The target is the protein component of ribonuclease P from Marinobacter nauticus, part of the enzyme that trims the 5′ ends of precursor tRNAs. Its binding site combines a helix with neighbouring strands and loops, and the binder is a nanobody.

Target sequence: MKALTFPKSHRLLKPSDYSRVFNDVTLKVPHRNFLILASANSLGHARVGLIFSKKNLRLAVQRNRIKRQVRETFRLQPDLPGLDIIVLGRQGLDRLDNDTVRSSLNDLWHRVKKKYRQSTPDQSVGNPRGTE

Starting nanobody: QVQLVESGGGLVQAGGSLRLSCAASGSFFEIAEMGWYRQAPGKQRELVAAIIMAGGTKYGDFVKGRFTISRGNAKNTVYLQMNSLSVEDTAVYYCAAKILKRNDRINTYWGQGTQVTVSS

Co-folded model of the target and the binder:
């Protein structure tokens, strides 16, 4: 399945890509060790960017470990909506083993899909909610 | 509350240089982005330069390598070194920060602005 690859077109690569999400956060999923911020795009597929600061993940090997887990879990998600997604690391993340990180990320991807459906339950019809 | 305090504006002759500074203070979790925008009378506010938490910098197209944004020792301070100034650079320069609050909201905060005037 093409949705299981991780090409450059599915990545936030430029500072301006991150700024666009920060300017217009339409979906947010909090977690103890992660925060997801997302903004709708018009690409028909999700893109992901990663922010794992030295403040929260001091060692480069830990940042690379977590980055790998985010990328692997992301590329395996079927039917992620057209969102530009930023995954931020929070304190305590370096103490989680790979199984816990993976299960947490899979839960986060599920919650992204759920929140998106709740915000656009009849997207194909295009009926605006605040007509009255 | 978050406050942004700018300094360093003023009058300068064309070809000259100025250095702007901005410090963020208050209660917050992280600064996601911090930088400078400018607005001349009758024009829309436009990006000058910004540093983002993910890493890297961005510049408005008009900068053409003349300006450099940098971060102070504390992550809450940014500097804008402006070289080779021309009359077209005359504007009010605003510090702006996109700040992640402890409740996981991200808000944009603006300074009051500092006037930069370039005389020919």
């Amino acid at each position: 399945m093409k949705a299981l690859t991780f090409p450059k077109s599915h990545r936030l690569l430029k500072p301006s890509d991150y700024s666009r999400v920060f300017n217009d956060v339409t979906l947010k999923v909090p977690h103890r060790n992660f925060l997801i911020l997302a903004s709708a795009n018009s690409l028909g597929h999700a893109r992901v960017g990663l922010i794992f600061s030295k403040k929260n993940l001091r060692l480069a090997v830990q940042r690379n470990r977590i980055k790998r887990q985010v990328r692997e879990t992301f590329r395996l998600q079927p039917d992620l909506p057209g969102l530009d997604i930023i995954v931020l690391g929070r304190q305590g993340l370096d103490r989680l083993d790979n199984d816990t990180v993976r299960s947490s990320l899979n839960d986060l991807w599920h919650r992204v899909k759920k929140k998106y459906r709740q915000s656009t339950p009849d997207q194909s019809v295009g009926n605006p909610r605040g007509t009255e | 509350q978050v406050q942004l305090v700018e300094s360093g504006g003023g009058l300068v002759q064309a070809g000259g240089s100025l250095r702007l500074s901005c410090a963020a203070s208050g209660s917050f979790f992280e600064i996601a982005e911090m930088g400078w925008y400018r607005q001349a009378p009758g024009k829309q506010r436009e990006l000058v330069a910004a540093i983002i938490m993910a890493g890297g910098t961005k510049y408005g197209d008009f900068v053409k390598g003349r300006f450099t944004i940098s971060r102070g020792n504390a992550k809450n301070t940014v500097y804008l070194q402006m070289n080779s100034l021309s009359v077209e650079d005359t504007a009010v320069y605003y510090c702006a920060a996109k700040i992640l609050k402890r409740n996981d909201r991200i808000n944009t905060y603006w300074g009051q602005g500092t006037q930069v005037t370039v005389s020919s």

Nanobody residues are numbered sequentially, not by an antibody scheme. All structures and binding outcomes here are computed, not measured.

At the start, all three binding loops (CDR1 to CDR3) meet the target helix, which carries Pro15, Tyr18, Ser19, Phe22 and Asn23. CDR1 also reaches the target's Lys55, CDR2 its Ile51, and CDR3 its Lys28, Leu35 and Arg90. Each round edits the running best, initially this starting design.

Round 1 makes I52N in CDR2, where Ile52 rests against the target's Pro15 and Tyr18. The modelled interface deteriorates, and the edit is dropped. The variant cannot be placed reliably, so its contacts are unknown, but a polar amide probably suits these two rings less well than a hydrocarbon does.

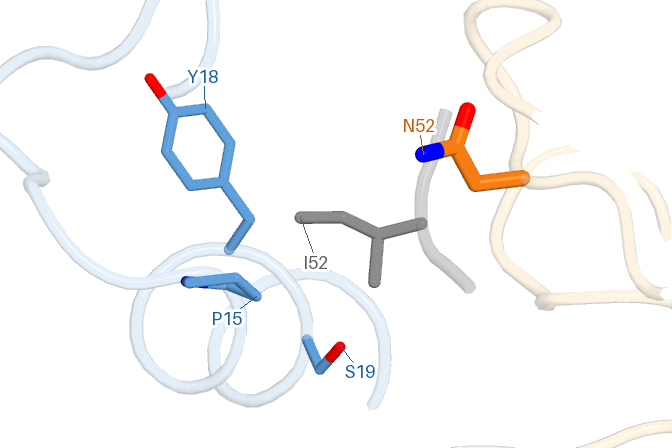
I52N is shown with target Pro15, Tyr18 and Ser19, the old side chain in gray, the new one in orange and the target's residues in blue. Dashes in these pictures mark polar contacts in a single prediction; only those that persist from model to model count as bonds in the text.

Round 2 tries I52M at the same contact with target Pro15 and Tyr18. Again the modelled interface deteriorates, leaving no dependable pose. Methionine is hydrophobic but longer and more flexible, which suggests that isoleucine's compact, branched shape matters too.

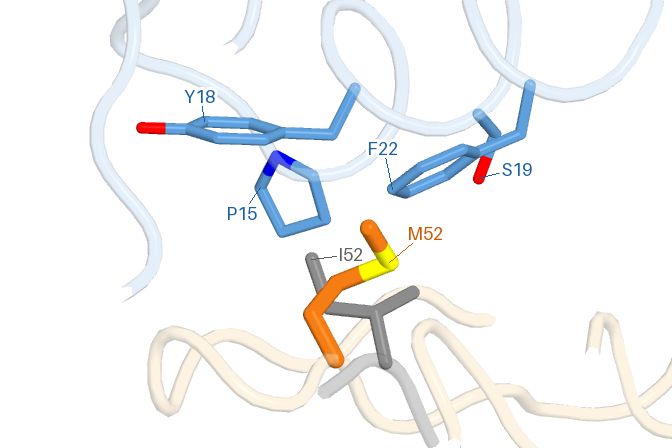
I52M is shown with target Pro15, Tyr18, Ser19 and Phe22.

In round 3, K58S shortens a CDR2 lysine that hydrogen-bonds to target Ser19. The modelled interface deteriorates, so lysine stays. The variant's placement is uncertain, but serine may be too short to reach the same partner.

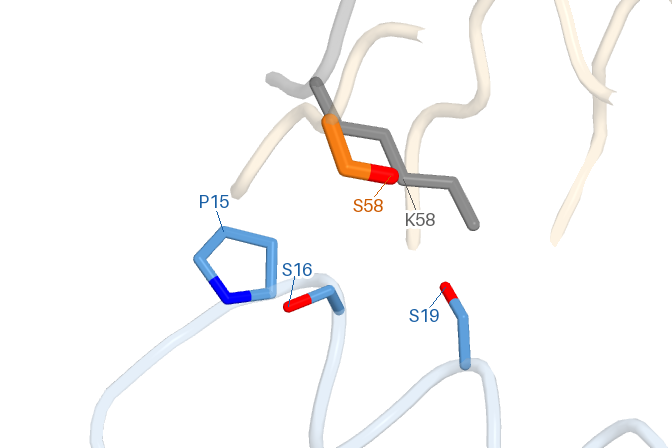
K58S appears beside target Pro15, Ser16 and Ser19.

Round 4 pairs I52A, at the contact with target Pro15 and Tyr18, with T108E, at a CDR3 position that has no consistent partner. The pair makes the modelled interface deteriorate and yields no trustworthy pose. Lost packing at position 52 would fit the earlier rounds, although the new glutamate may contribute.

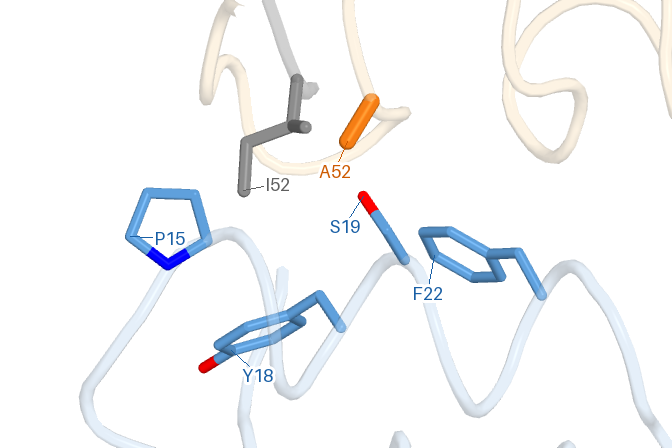
I52A is drawn with target Pro15, Tyr18, Ser19 and Phe22.

Round 5 combines G56R and L100N. Gly56 in CDR2 only grazes target Pro15, while Leu100 in CDR3 lies against target Leu35. The modelled interface deteriorates, and new contacts cannot be assigned. Either crowding by arginine or the loss of a leucine-to-leucine contact could be responsible.

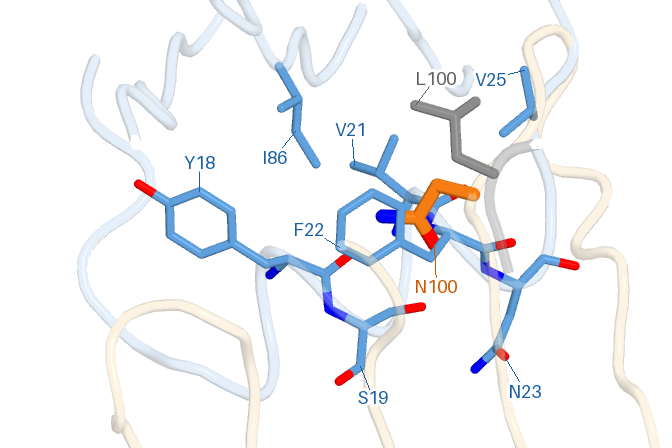
L100N, laid onto the earlier design's pose, is shown with target residues including Tyr18, Phe22, Asn23 and Val25.

Round 6 turns to CDR1 with E33Q, replacing a glutamate that hydrogen-bonds to target Ser19. The modelled interface deteriorates, and the starting design remains the running best. No reliable pose emerges, but since glutamine keeps the size and removes the charge, the carboxylate seems important, perhaps as a stronger hydrogen-bond acceptor.

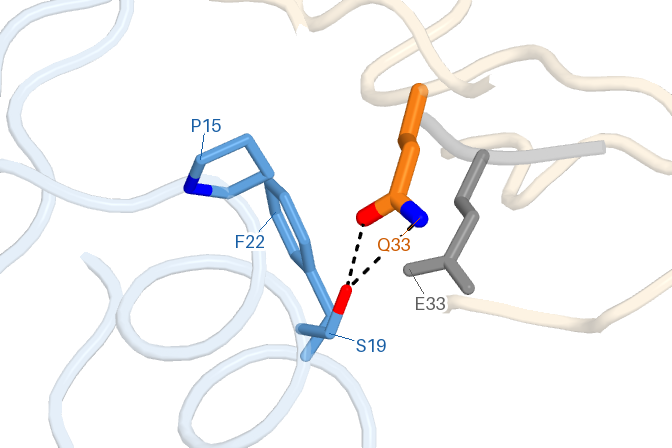
E33Q is shown with target Pro15, Ser19 and Phe22.

Round 7 makes A54N and K58R in CDR2. Ala54 sits against target Tyr18 and Ile51, and Lys58 bonds to target Ser19. The modelled interface improves, and both edits enter the running best. Asn54 keeps only the Ile51 contact, whereas Arg58 retains the hydrogen bond and also lies along target Pro15, Ser16 and Ser19. Arginine's broad, flat end plausibly covers the helix better, but the two edits are not tested separately.

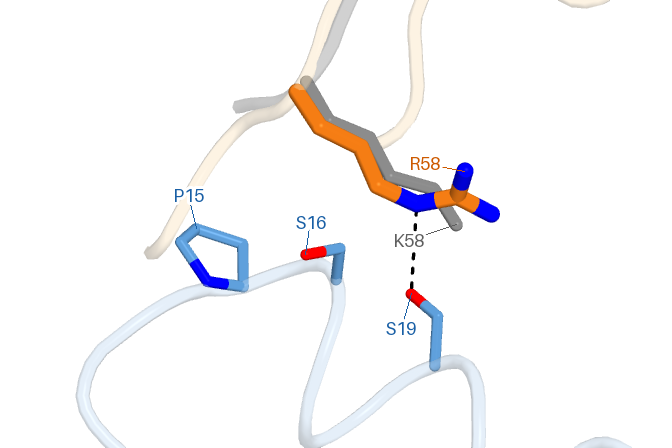
K58R is drawn beside target Pro15, Ser16 and Ser19.

In round 8, A32L enlarges a CDR1 alanine that touches target Phe22. The modelled interface improves greatly, and the edit is carried forward. Leu32 meets the same ring; elsewhere, binder Met53 gains a contact with target Phe52 and binder Ile106 loses its contact with Phe22. The likely reason for the gain is that leucine buries aromatic surface that alanine's methyl group leaves uncovered.

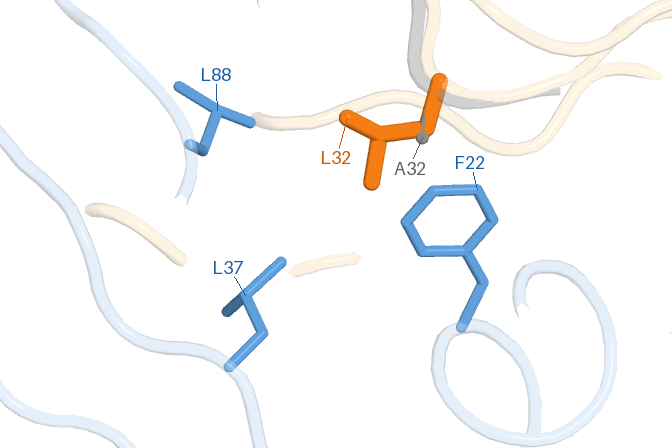
A32L is shown with target Phe22, Leu37 and Leu88.

Round 9 brings together E33G, T57R and L100D. Glu33 bonds to target Ser19, Thr57 in CDR2 brushes target Pro15, and Leu100 rests on target Leu35. The modelled interface deteriorates sharply, and all three are discarded. Without a dependable pose the cause is open, but glycine removes a hydrogen-bonding side chain and aspartate puts a charge where a nonpolar contact was, both plausible costs.

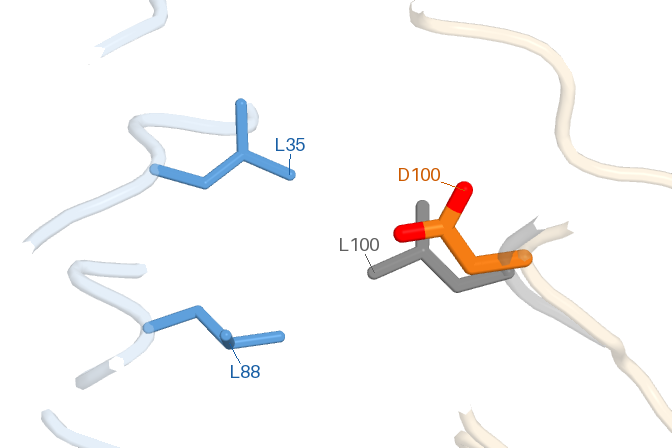
L100D, laid onto the earlier design's pose, appears with target Leu35 and Leu88.

Round 10 edits CDR2 with M53I, N54M and T57Y. On the target, Met53 contacts Ile51, Phe52 and Leu88, Asn54 contacts Ile51, and Thr57 skims Pro15. The modelled interface is essentially unchanged, so the running best stands. Ile53 keeps only Ile51, Met54 adds target Tyr18, and Tyr57 remains peripheral. Binder Phe29 gains a backbone hydrogen bond to target Lys55, while binder Arg58 loses target Ser16. These gains and losses may offset one another.

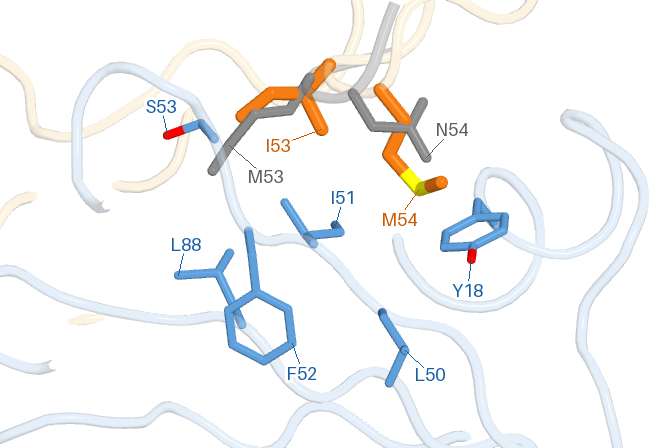
M53I and N54M are shown with target residues including Tyr18, Ile51, Phe52 and Leu88.

Round 11 makes R105Q in CDR3, where arginine has only a glancing contact with target Lys28. The modelled interface holds steady, and the edit is not kept. Glutamine is just as marginal there, suggesting that this side chain contributes little.

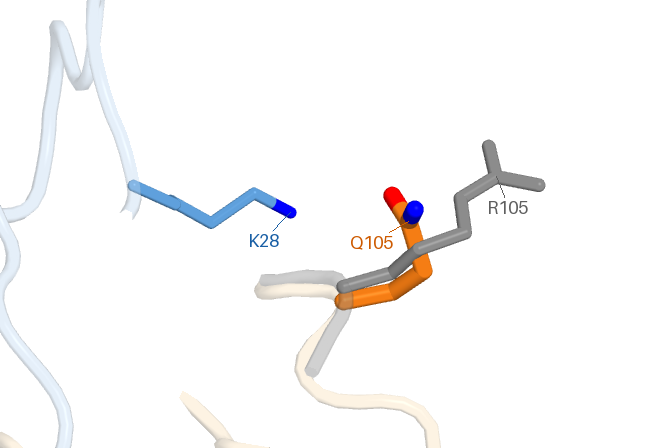
R105Q is drawn with target Lys28.

Round 12 tests M53V alone, replacing the methionine that spans target Ile51, Phe52 and Leu88. There is no appreciable change in the modelled interface, and Met53 stays. Valine touches only Ile51, and the backbone bond from binder Phe29 to target Lys55 appears again. As in round 10, a shorter hydrophobic residue seems sufficient.

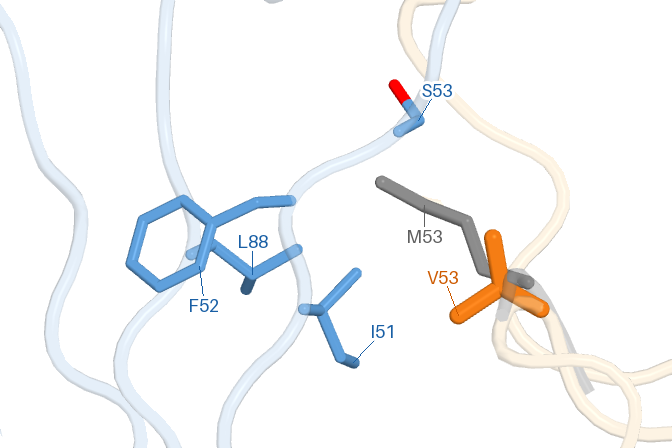
M53V is shown with target Ile51, Phe52, Ser53 and Leu88.

Round 13 combines F28I in CDR1 with K101D and N103Q in CDR3; none of the old residues has a persistent target contact. The modelled interface improves, making this variant the running best. Ile28 and Asp101 still lack steady partners, and Gln103 just reaches target Lys28. Binder Glu33 and Ile106 gain packing against target Phe22, while Ile106 loses it with target Leu37 and binder Lys98 with target Asn23. The contacts do not clearly explain the result. Altered loop shape or less positive charge near a basic target might help, but no single edit can be credited.

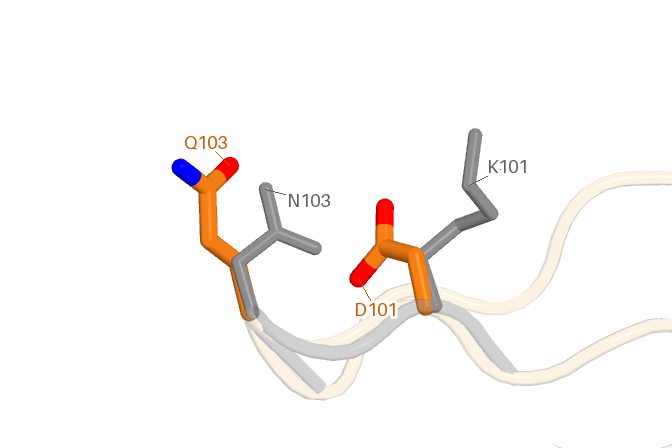
N103Q and K101D are shown, with no target residue close enough to be drawn.

Round 14 makes D104P in CDR3. Asp104 forms a backbone hydrogen bond to target Lys28, lies against target Leu35 and makes a salt bridge with target Arg90. The modelled interface deteriorates, so aspartate is retained. Proline preserves the first two contacts, which points to the lost salt bridge, though its rigid ring could also constrain the loop.

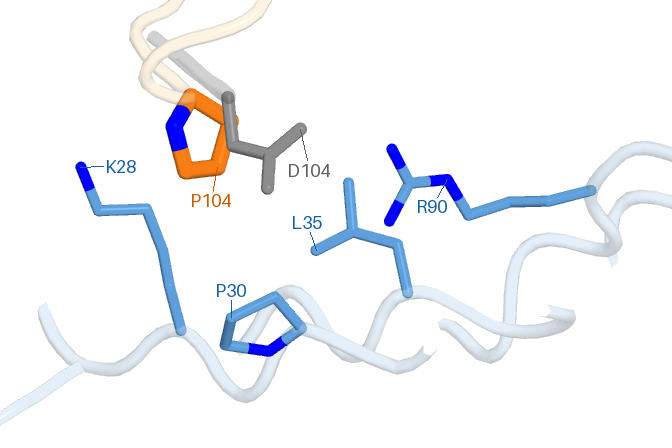
D104P appears with target Lys28, Pro30, Leu35 and Arg90.

Round 15 applies M53T, T57F and D104M. On the target, Met53 covers Ile51, Phe52 and Leu88, Thr57 grazes Pro15, and Asp104 engages Lys28, Leu35 and Arg90. The modelled interface deteriorates, and the edits are dropped. Thr53 keeps only Ile51, and Phe57 stays marginal. Met104 holds the backbone bond and touches Arg90, but loses Leu35 and the salt bridge. Other contacts shift too, with binder Glu33 and Ile106 leaving target Phe22 as binder Lys98 meets it. The missing charge pair would agree with round 14, although it is not isolated here.

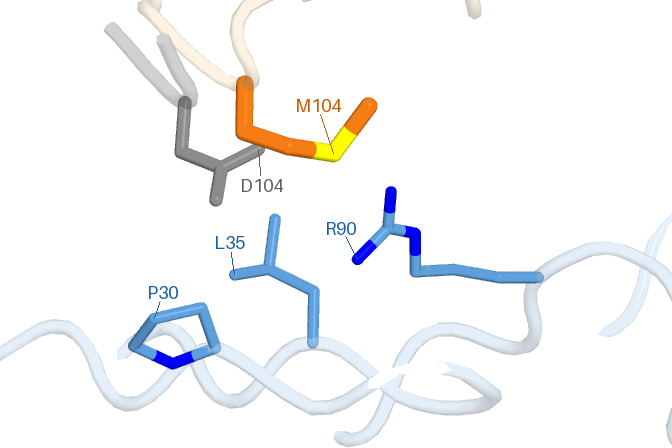
D104M is shown with target Pro30, Leu35 and Arg90.

The best design overall is the one from round 13, carrying F28I, A32L, A54N, K58R, K101D and N103Q. Its modelled interface is greatly improved over the start and is predicted with confidence.

Final nanobody: QVQLVESGGGLVQAGGSLRLSCAASGSIFEILEMGWYRQAPGKQRELVAAIIMNGGTRYGDFVKGRFTISRGNAKNTVYLQMNSLSVEDTAVYYCAAKILDRQDRINTYWGQGTQVTVSS

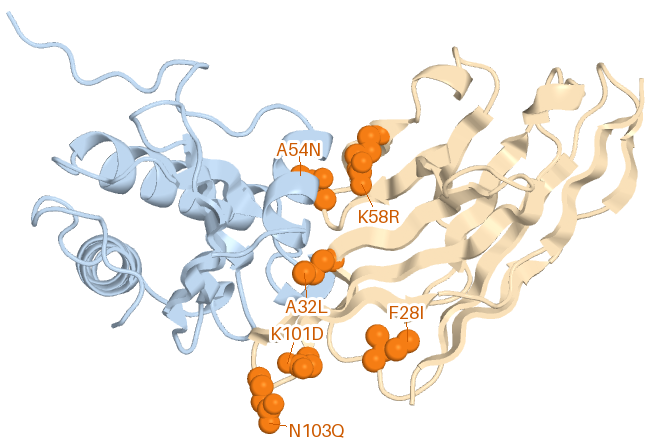
The whole final complex is shown with the target in pale blue, the binder in pale orange and the side chains that differ from the start as orange spheres.

Against this target, the predictions favor close hydrophobic cover of the helix: leucine at binder position 32 on target Phe22, supported by binder Ile106, and isoleucine at 52 against target Pro15, Tyr18 and Phe22. Polar partners surround this core, with binder Glu33 and a long basic residue at 58, arginine in the best design, bonding to target Ser19, and binder Lys98 bonding to target Asn23. Beyond the helix, the favored design places a hydrophobic residue at 53 on target Ile51, leucine at 100 on target Leu35, and aspartate at 104 opposite target Arg90.

Binder positions 53, 54, 57 and 105 appear to tolerate some variation. The predictions argue against replacing Ile52 with a polar or more flexible residue, shortening position 58, or removing the charge at 33 or 104. They also disfavor a polar or charged residue at 100, though that evidence comes only from combined edits.